Antibody Fv edits against a TusA-related sulfurtransferase

The target is a TusA-related sulfurtransferase from Aquificota.

Target sequence: MAENLENINPDIVHDATGTYCPIPITELAKVVKQAKTGQIIELQADDEGAIQDVPAWCETTGNEYLGYIDEDGLLRFFVRKTQE

Starting Fv, numbered sequentially along each chain: VH: QVQLVQSGGEVKKPGASVKVSCKASGYTSTRDATSWVRQAPGQGLEWMGWIRTYNGIANYEQKFQGRVTMTTDTSTGTAYMELRSLTSDDTAVYYCARPLIRGRGGTGSSGFVVWGQGTTVTVSS VL: DIQLTQSPDSLAVSLGERATINCKSSQSLFFSFSGRNFLAWYQQKPGQPPKLLIYWASTRQSGVPDRFSGSGSGTDFTLTISSLQAEDVAVYYCQQALSLPLTFGGGTKVDIK

Computed backbone of the complex, before any changes:
């Protein structure tokens, strides 16, 4: 269940493509702050740094990282808000 | 030593459109982004948006959504900003600007290191 | 949106004296992953584009004289010109690069007293 990204229906989709460090992460932080606990956010980015930064951000903040899908350079990250 | 050279100044009537070009020369990176910043006479600086060179994806400030289109032509190294439905409030100098992004994972912008010379757009009836 | 408030709006300083410009951010500009504050300072003279002086709050851009220094962290930042010279007469802007939309302070005009 937790590792099957194909079955995830995100509650919020946020487009951070066309940006670079630190913007994808600061945009993710904004969206997660506004989300309700338990909601799943899909963050879209095309900066390769996000592959390392998104899971690191989740670990630091205590939010759940579900993984990402790479669609020809469109990176779709899935994060569950677990913190208030 | 990157240089940004912009197209010449323009006088427009209300309701018209303007398209400003910004040609880059020298070193370019796939991570380069071109920002557009404007400055009305006697006023401060206003970020309008940016476009990432390699994929043509743009991010616009909400005030300009629907009126602005930013594009790139990778074959010539030129970025474009088109502003539609002009009013006298759009009279300004329009700058293109770039940070220099170095290092792995886009470790940080150095701020806008390179600026074009500016393009004066005057909107009057 | 992150708002930047500069103070003062204008400042007159005698040649050779210290000029101090403040920039306050509505939100912290500190990014813990890099350990940096994403705040830049620019100088703009009439008829010219802005010129980058300082980035990451305190890092001097190449070619910028040592009399320019940046300090501060989080929400409170300062640009200091340790010994004002005639060529430093300009408007100075802070700018945050942490979060979209990118935003500038309103500017501080520095003149010779």
């Amino acid at each position: 269940m937790a590792e099957n990204l194909e079955n995830i229906n995100p509650d919020i989709v946020h487009d951070a493509t066309g940006t670079y460090c630190p913007i994808p992460i600061t945009e993710l932080a904004k969206v997660v702050k506004q989300a309700k606990t338990g909601q799943i956010i899909e963050l879209q980015a095309d900066d390769e740094g996000a592959i390392q930064d998104v899971p690191a951000w989740c670990e630091t903040t205590g939010n759940e990282y579900l993984g990402y899908i790479d669609e020809d350079g469109l990176l779709r990250f899935f994060v569950r808000k677990t913190q208030e | 030593q990157v240089q940004l050279v912009q197209s010449g100044g323009e006088v427009k009537k209300p309701g018209a459109s303007v398209k400003v070009s910004c040609k880059a020369s020298g070193y370019t990176s796939t991570r380069d982004a071109t920002s557009w910043v404007r400055q009305a006479p006697g006023q401060g600086l206003e970020w309008m948006g940016w476009i990432r060179t390699y994929n043509g994806i743009a991010n616009y400030e909400q005030k300009f959504q629907g009126r602005v289109t930013m594009t790139t032509d990778t074959s010539t190294g030129t970025a474009y900003m088109e502003l539609r439905s002009l009013t006298s409030d759009d009279t300004a100098v329009y700058y293109c600007a770039r940070p220099l992004i170095r290092g792995r994972g886009g470790t940080g912008s150095s701020g806008f290191v390179v600026w074009g010379q500016g393009t004066t757009v005057t909107v009057s009836s | 949106d992150i708002q930047l408030t500069q103070s003062p709006d204008s400042l007159a300083v005698s040649l050779g004296e210290r000029a101090t410009i403040n920039c306050k951010s509505s939100q912290s500009l500190f990014f813990s992953f890099s350990g940096r504050n994403f705040l830049a300072w620019y100088q703009q003279k009439p008829g010219q584009p802005p010129k980058l002086l300082i980035y990451w709050a305190s890092t001097r851009q190449s070619g910028v004289p040592d009399r320019f220094s940046g300090s501060g962290s989080g929400t409170d930042f300062t640009l200091t010109i340790s010994s004002l010279q005639a060529e430093d007469v300009a408007v100075y802007y802070c700018q945050q690069a942490l979060s979209l939309p990118l935003t500038f302070g309103g500017g501080t005009k520095v003149d010779i007293k």

All structures and binding effects described here are computed rather than measured.

Trial 1. The light-chain L98->F variant is predicted to outperform the starting design in binding. Like leucine, this CDR-L3 phenylalanine rests against target P22 and T26 and hydrogen-bonds to T26 through its backbone. The pose shifts, however: heavy-chain A33, R52 and S109 gain contacts with target G18, T17 and Y20, respectively, while heavy-chain R31 loses its salt bridge to target D47 and heavy-chain W50 releases target G18 and Y20. The larger ring may help by reseating the Fv. This variant becomes the template, the best design so far, on which further edits are made.

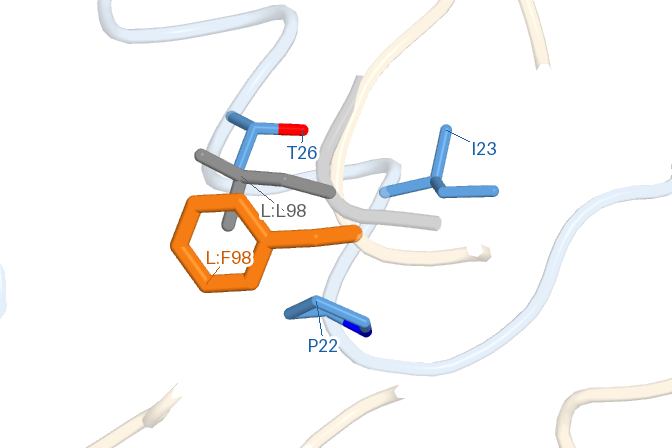
Light-chain L98->F beside target P22, I23 and T26, with the old side chain gray, the new one orange and target residues blue. These views use one predicted model apiece and draw its polar contacts as dashes; a bond that most other predictions lack is treated as absent in the text.

Trial 2. For heavy-chain I57->K + S109->M, the prediction is that binding improves. In CDR-H2, lysine turns a marginal contact with target D15 into a salt bridge. In CDR-H3, serine's backbone hydrogen bond to target Y20 gives way to methionine packing against target Y20 and I23, with a backbone-to-backbone bond to C21. Either charge pairing or added nonpolar contact could explain the gain. Both edits enter the template.

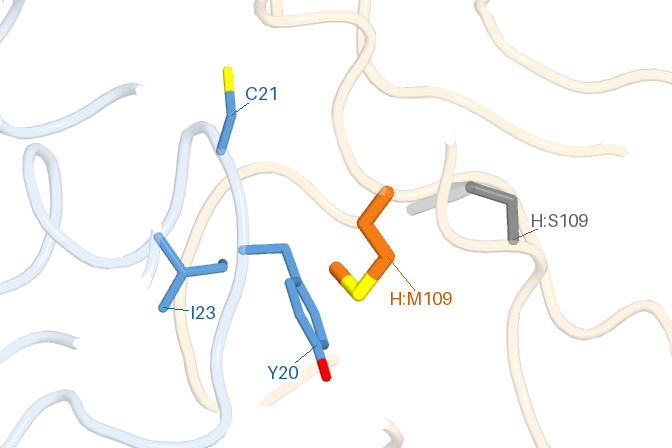
Heavy-chain S109->M beside target Y20, C21 and I23.

Trial 3. The modelled affinity of heavy-chain T107->V + light-chain S99->D comes out behind the template's. Neither residue at heavy-chain 107 engages the target consistently. Light-chain S99 hydrogen-bonds to target K30; aspartate makes a salt bridge there and a hydrogen bond to target T26, but lies near the like charge of E27. Repulsion may offset the new bonds.

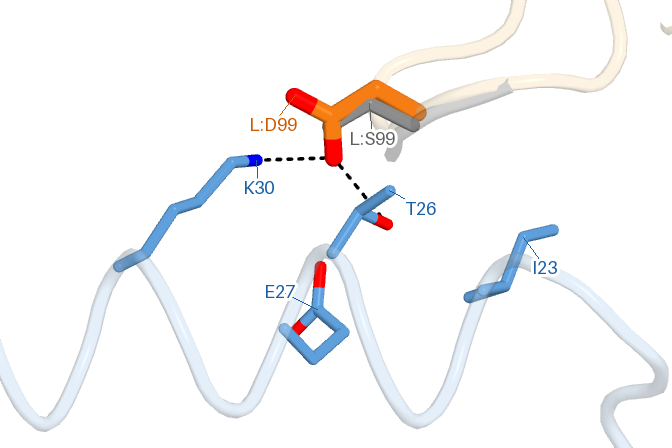
Light-chain S99->D beside target I23, T26, E27 and K30.

Trial 4. With heavy-chain R31->V + heavy-chain Y54->K + light-chain S99->G, predicted affinity decreases. The heavy-chain edits remove glancing contacts around target D46, and glycine lacks the hydroxyl to bond with target K30. Heavy-chain M109 also loses its hold on target C21 and I23. New contacts from heavy-chain A33 and W50 apparently do not compensate.

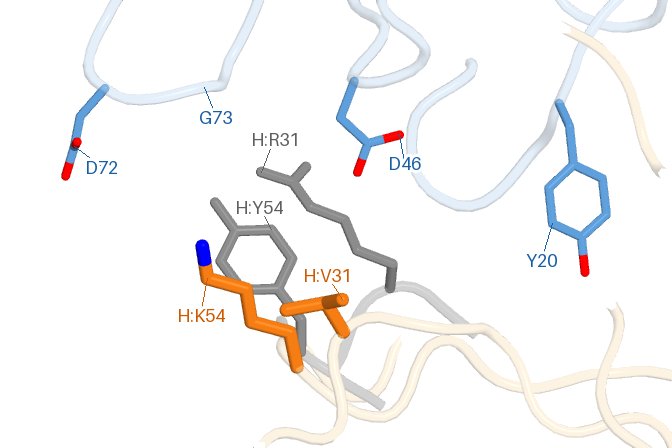
Heavy-chain R31->V + Y54->K beside target Y20, D46, D72 and G73.

Trial 5. The heavy-chain R31->K variant's computed binding roughly parallels the template's. The CDR-H1 arginine only grazes target Y20, D46 and G73. Lysine keeps the charge and makes a backbone hydrogen bond to target Y20, while heavy-chain M109 loses its packing against target I23. These changes may cancel, and the template keeps arginine.

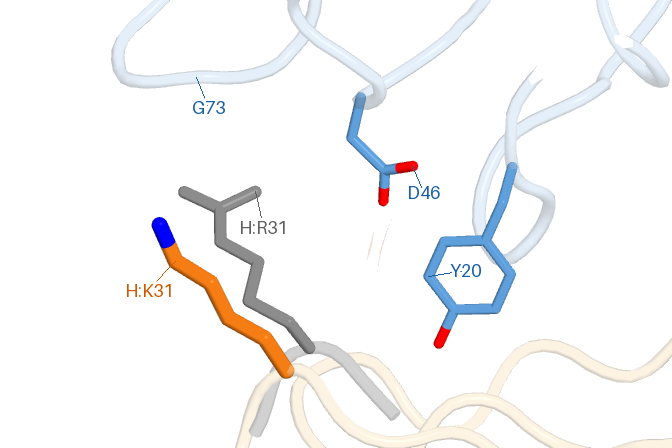
Heavy-chain R31->K beside target Y20, D46 and G73.

Trial 6. For heavy-chain M109->Y + light-chain F31->W, binding is expected to deteriorate. Tyrosine preserves the backbone bond to target C21 but not methionine's packing against Y20 and I23. In CDR-L1, tryptophan retains target P22 and I25 but gives up C21 and D53. Both larger side chains thus engage less of the target, suggesting a poorer fit.

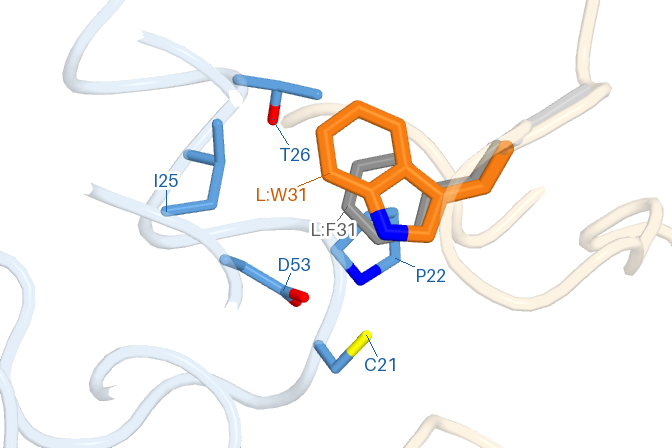
Light-chain F31->W beside target C21, P22, I25, T26 and D53.

Trial 7. The predicted affinity of light-chain F98->R + L102->V comes out far behind the template's. Arginine keeps the backbone bond to target T26 and adds another hydrogen bond there, but the ring's packing against P22 and T26 disappears. The shorter valine loses a faint contact with target I23, from which heavy-chain M109 also withdraws. Polar bonding seems a poor substitute for nonpolar contact here.

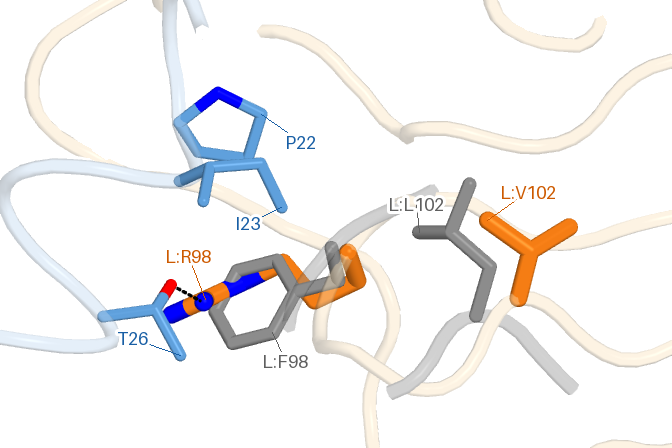
Light-chain F98->R + L102->V beside target P22, I23 and T26.

Trial 8. With light-chain F31->R + F98->M, computed affinity decreases sharply. In the template, both rings lie against target P22, and between them they also cover C21, I25, T26 and D53. Removing them plausibly undermines this patch, but the variant cannot be placed reliably on the target, so its contacts are unknown.

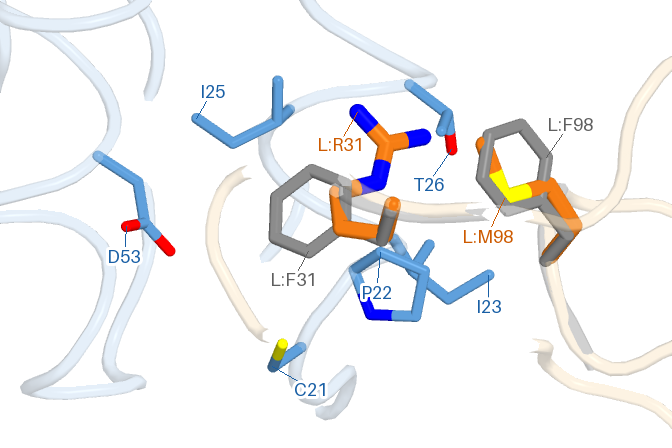
Light-chain F31->R + F98->M, laid onto the template's pose, beside target C21, P22, I23, I25, T26 and D53.

Trial 9. The heavy-chain T53->P + I101->V + G108->T variant's modelled binding outperforms the template's. Position 53 in CDR-H2 makes no lasting contact before or after. In CDR-H3, valine lies against target Y20 as isoleucine does, and threonine brushes Y20 as well as C21. Heavy-chain M109 gains packing against target C21 and P22, while light-chain S99 loses its bond to target K30. The benefit may therefore come indirectly, through loop shape, and cannot be assigned to one edit. All three enter the template.

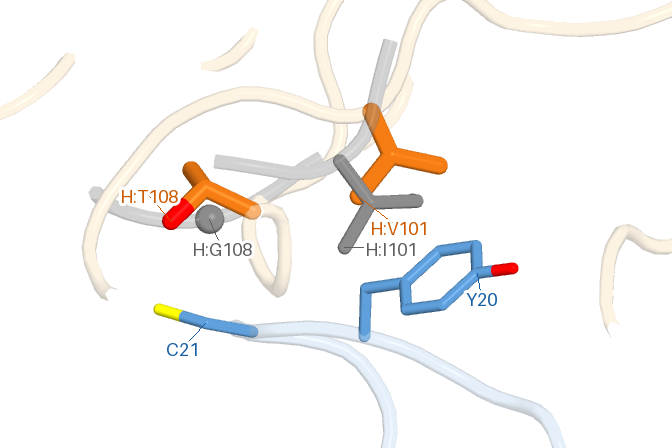
Heavy-chain G108->T + I101->V beside target Y20 and C21.

Trial 10. For heavy-chain A33->L + light-chain S99->D, the prediction is that binding deteriorates greatly. Leucine in CDR-H1 settles against target Y20, which alanine scarcely reaches. Aspartate replaces a now loosely engaged serine, bonding to target T26 and K30 while again approaching E27. Meanwhile, heavy-chain R52 loses its salt bridge and hydrogen bond to target D15, and heavy-chain N55 its bond to target T17. These CDR-H2 losses may outweigh the local gains.

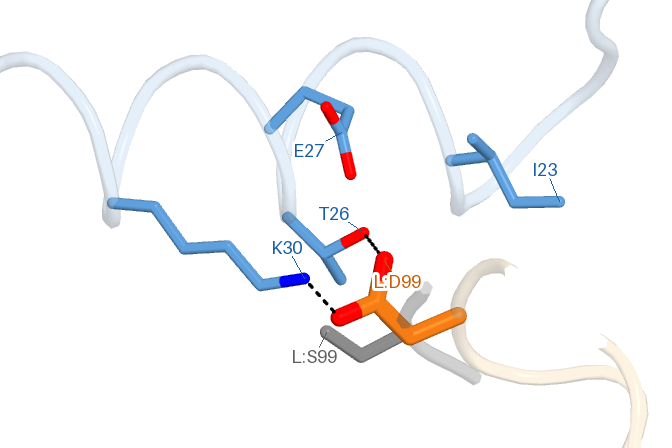
Light-chain S99->D beside target I23, T26, E27 and K30.

Trial 11. The computed affinity of light-chain S99->D alone comes out far behind the template's. This edit is therefore sufficient for a large loss, despite its hydrogen bond to target T26 and salt bridge to K30. Heavy-chain W50 and P99 gain packing, but heavy-chain R31, R52 and M109 lose interactions with target Y20, D15 and C21, respectively. No close approach to target E27 appears, so aspartate's own contacts do not explain the result. The cost may lie in stripping water from its charge or unsettling the heavy chain.

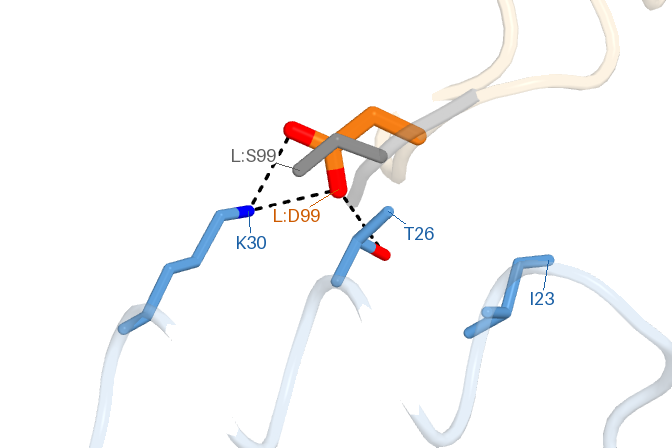
Light-chain S99->D beside target I23, T26 and K30.

Trial 12. With heavy-chain T107->V + light-chain S99->D on the current template, predicted affinity decreases steeply. Where threonine only skims the target, valine packs against Y20 and forms a backbone-to-backbone bond with C21. Aspartate again pairs with target T26 and K30. However, heavy-chain V101 releases target Y20, and heavy-chain R52 loses its bonds to target D15. Given trial 11, aspartate could account for the decline, leaving valine's effect unresolved.

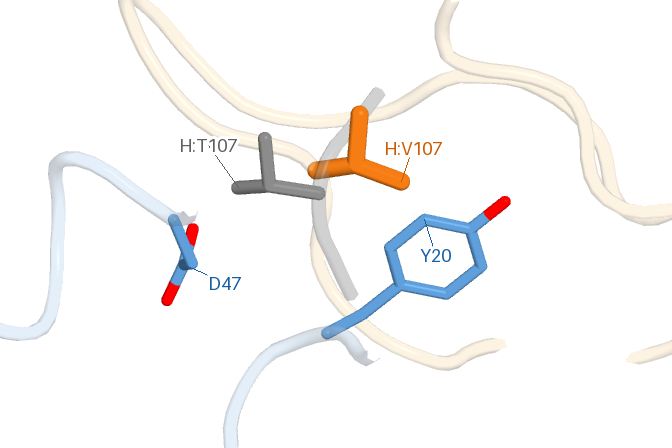
Heavy-chain T107->V beside target Y20 and D47.

Trial 13. The light-chain F33->Y + S99->T variant is predicted to underperform the template in binding. The CDR-L1 ring stays against target A56 and W57 but exchanges packing on T60 for a hydrogen bond. Threonine bonds to target T26 and K30, which serine only brushes. The new bonds may not repay the lost packing or displaced water, although neither edit is tested alone.

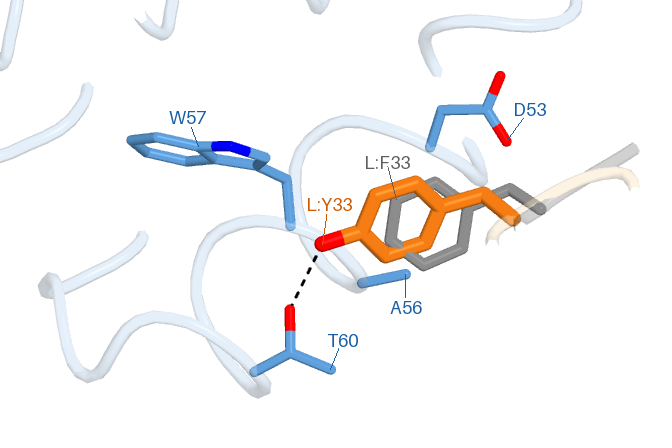
Light-chain F33->Y beside target D53, A56, W57 and T60.

Trial 14. For heavy-chain Y54->K + T107->L + M109->P, modelled binding deteriorates. None of the new residues holds a stable target contact. Tyrosine's packing against target T17 and D46 is lost, as is methionine's along Y20 to I23. The backbone bond to target C21 also goes, perhaps because proline restricts the loop and lacks an amide hydrogen. Heavy-chain R52 loses bonds to target D15 and T17, although light-chain S99 regains target K30.

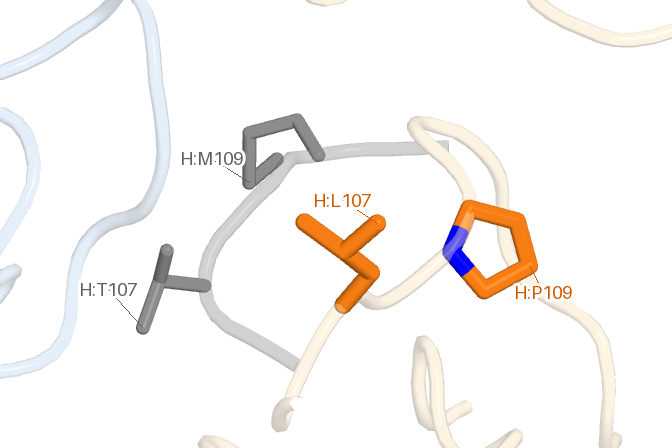
Heavy-chain M109->P + T107->L, with the template laid onto the new pose and no target residue near enough to draw.

Trial 15. The expected affinity of heavy-chain M109->S + light-chain F33->Y comes out behind the template's. The small serine only grazes target Y20, giving up methionine's packing and its backbone bond to C21. Tyrosine again trades packing for a hydrogen bond at target T60. Heavy-chain R31 loses its backbone bond to target Y20, while light-chain S99 recovers target K30. Reduced nonpolar contact at either edited site could explain the decline.

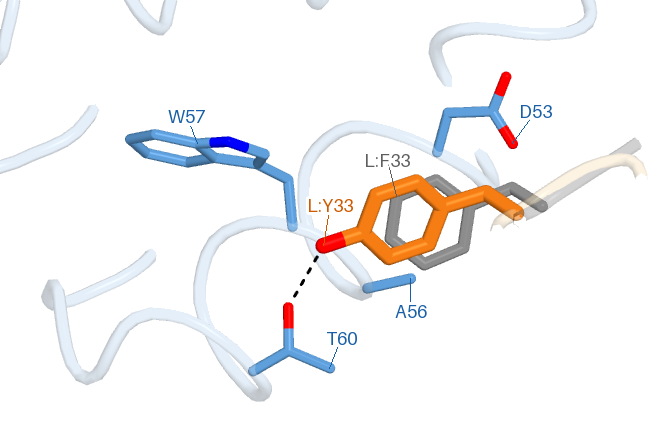
Light-chain F33->Y beside target D53, A56, W57 and T60.

The best design overall is the template from trial 9, which is predicted to bind far better than the start and has a confidently modelled interface. It carries light-chain L98->F and heavy-chain T53->P + I57->K + I101->V + G108->T + S109->M.

Final Fv: VH: QVQLVQSGGEVKKPGASVKVSCKASGYTSTRDATSWVRQAPGQGLEWMGWIRPYNGKANYEQKFQGRVTMTTDTSTGTAYMELRSLTSDDTAVYYCARPLVRGRGGTTMSGFVVWGQGTTVTVSS VL: DIQLTQSPDSLAVSLGERATINCKSSQSLFFSFSGRNFLAWYQQKPGQPPKLLIYWASTRQSGVPDRFSGSGSGTDFTLTISSLQAEDVAVYYCQQAFSLPLTFGGGTKVDIK

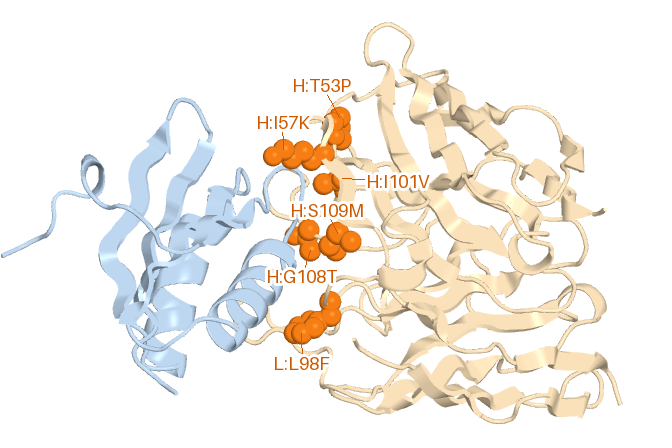
The final complex, with the target pale blue, the binder pale orange and side chains that differ from the start as orange spheres.

The predictions favor well-fitted nonpolar side chains around target Y20 to I23 and the nearby helices. On the light chain, this means phenylalanine at 98 against target T26, the only gain traced to a single edit. Light-chain F31 and F38 cover target C21 and P22, light-chain F33 covers target A56, W57 and T60, and light-chain L100 meets target I23 and E27. At heavy-chain 109, designs with flexible methionine fare better than those with serine, tyrosine or proline, although each comparison includes other edits. Heavy-chain V101 adds packing on target Y20.

The favored design also keeps polar bonds from heavy-chain R52 and N55 to target D15 and T17, with heavy-chain R31 and Y54 at target D46. The salt bridge from heavy-chain K57 is absent from the final interface, so its importance is uncertain.

The predictions argue most directly against aspartate at light-chain 99, where no variant replacing serine improves on its template. Combined edits also caution against arginine at light-chain 31 or 98, tryptophan at light-chain 31 and tyrosine at light-chain 33. On this target, an added hydrogen bond or salt bridge tends not to improve predicted binding when established contacts are lost in exchange.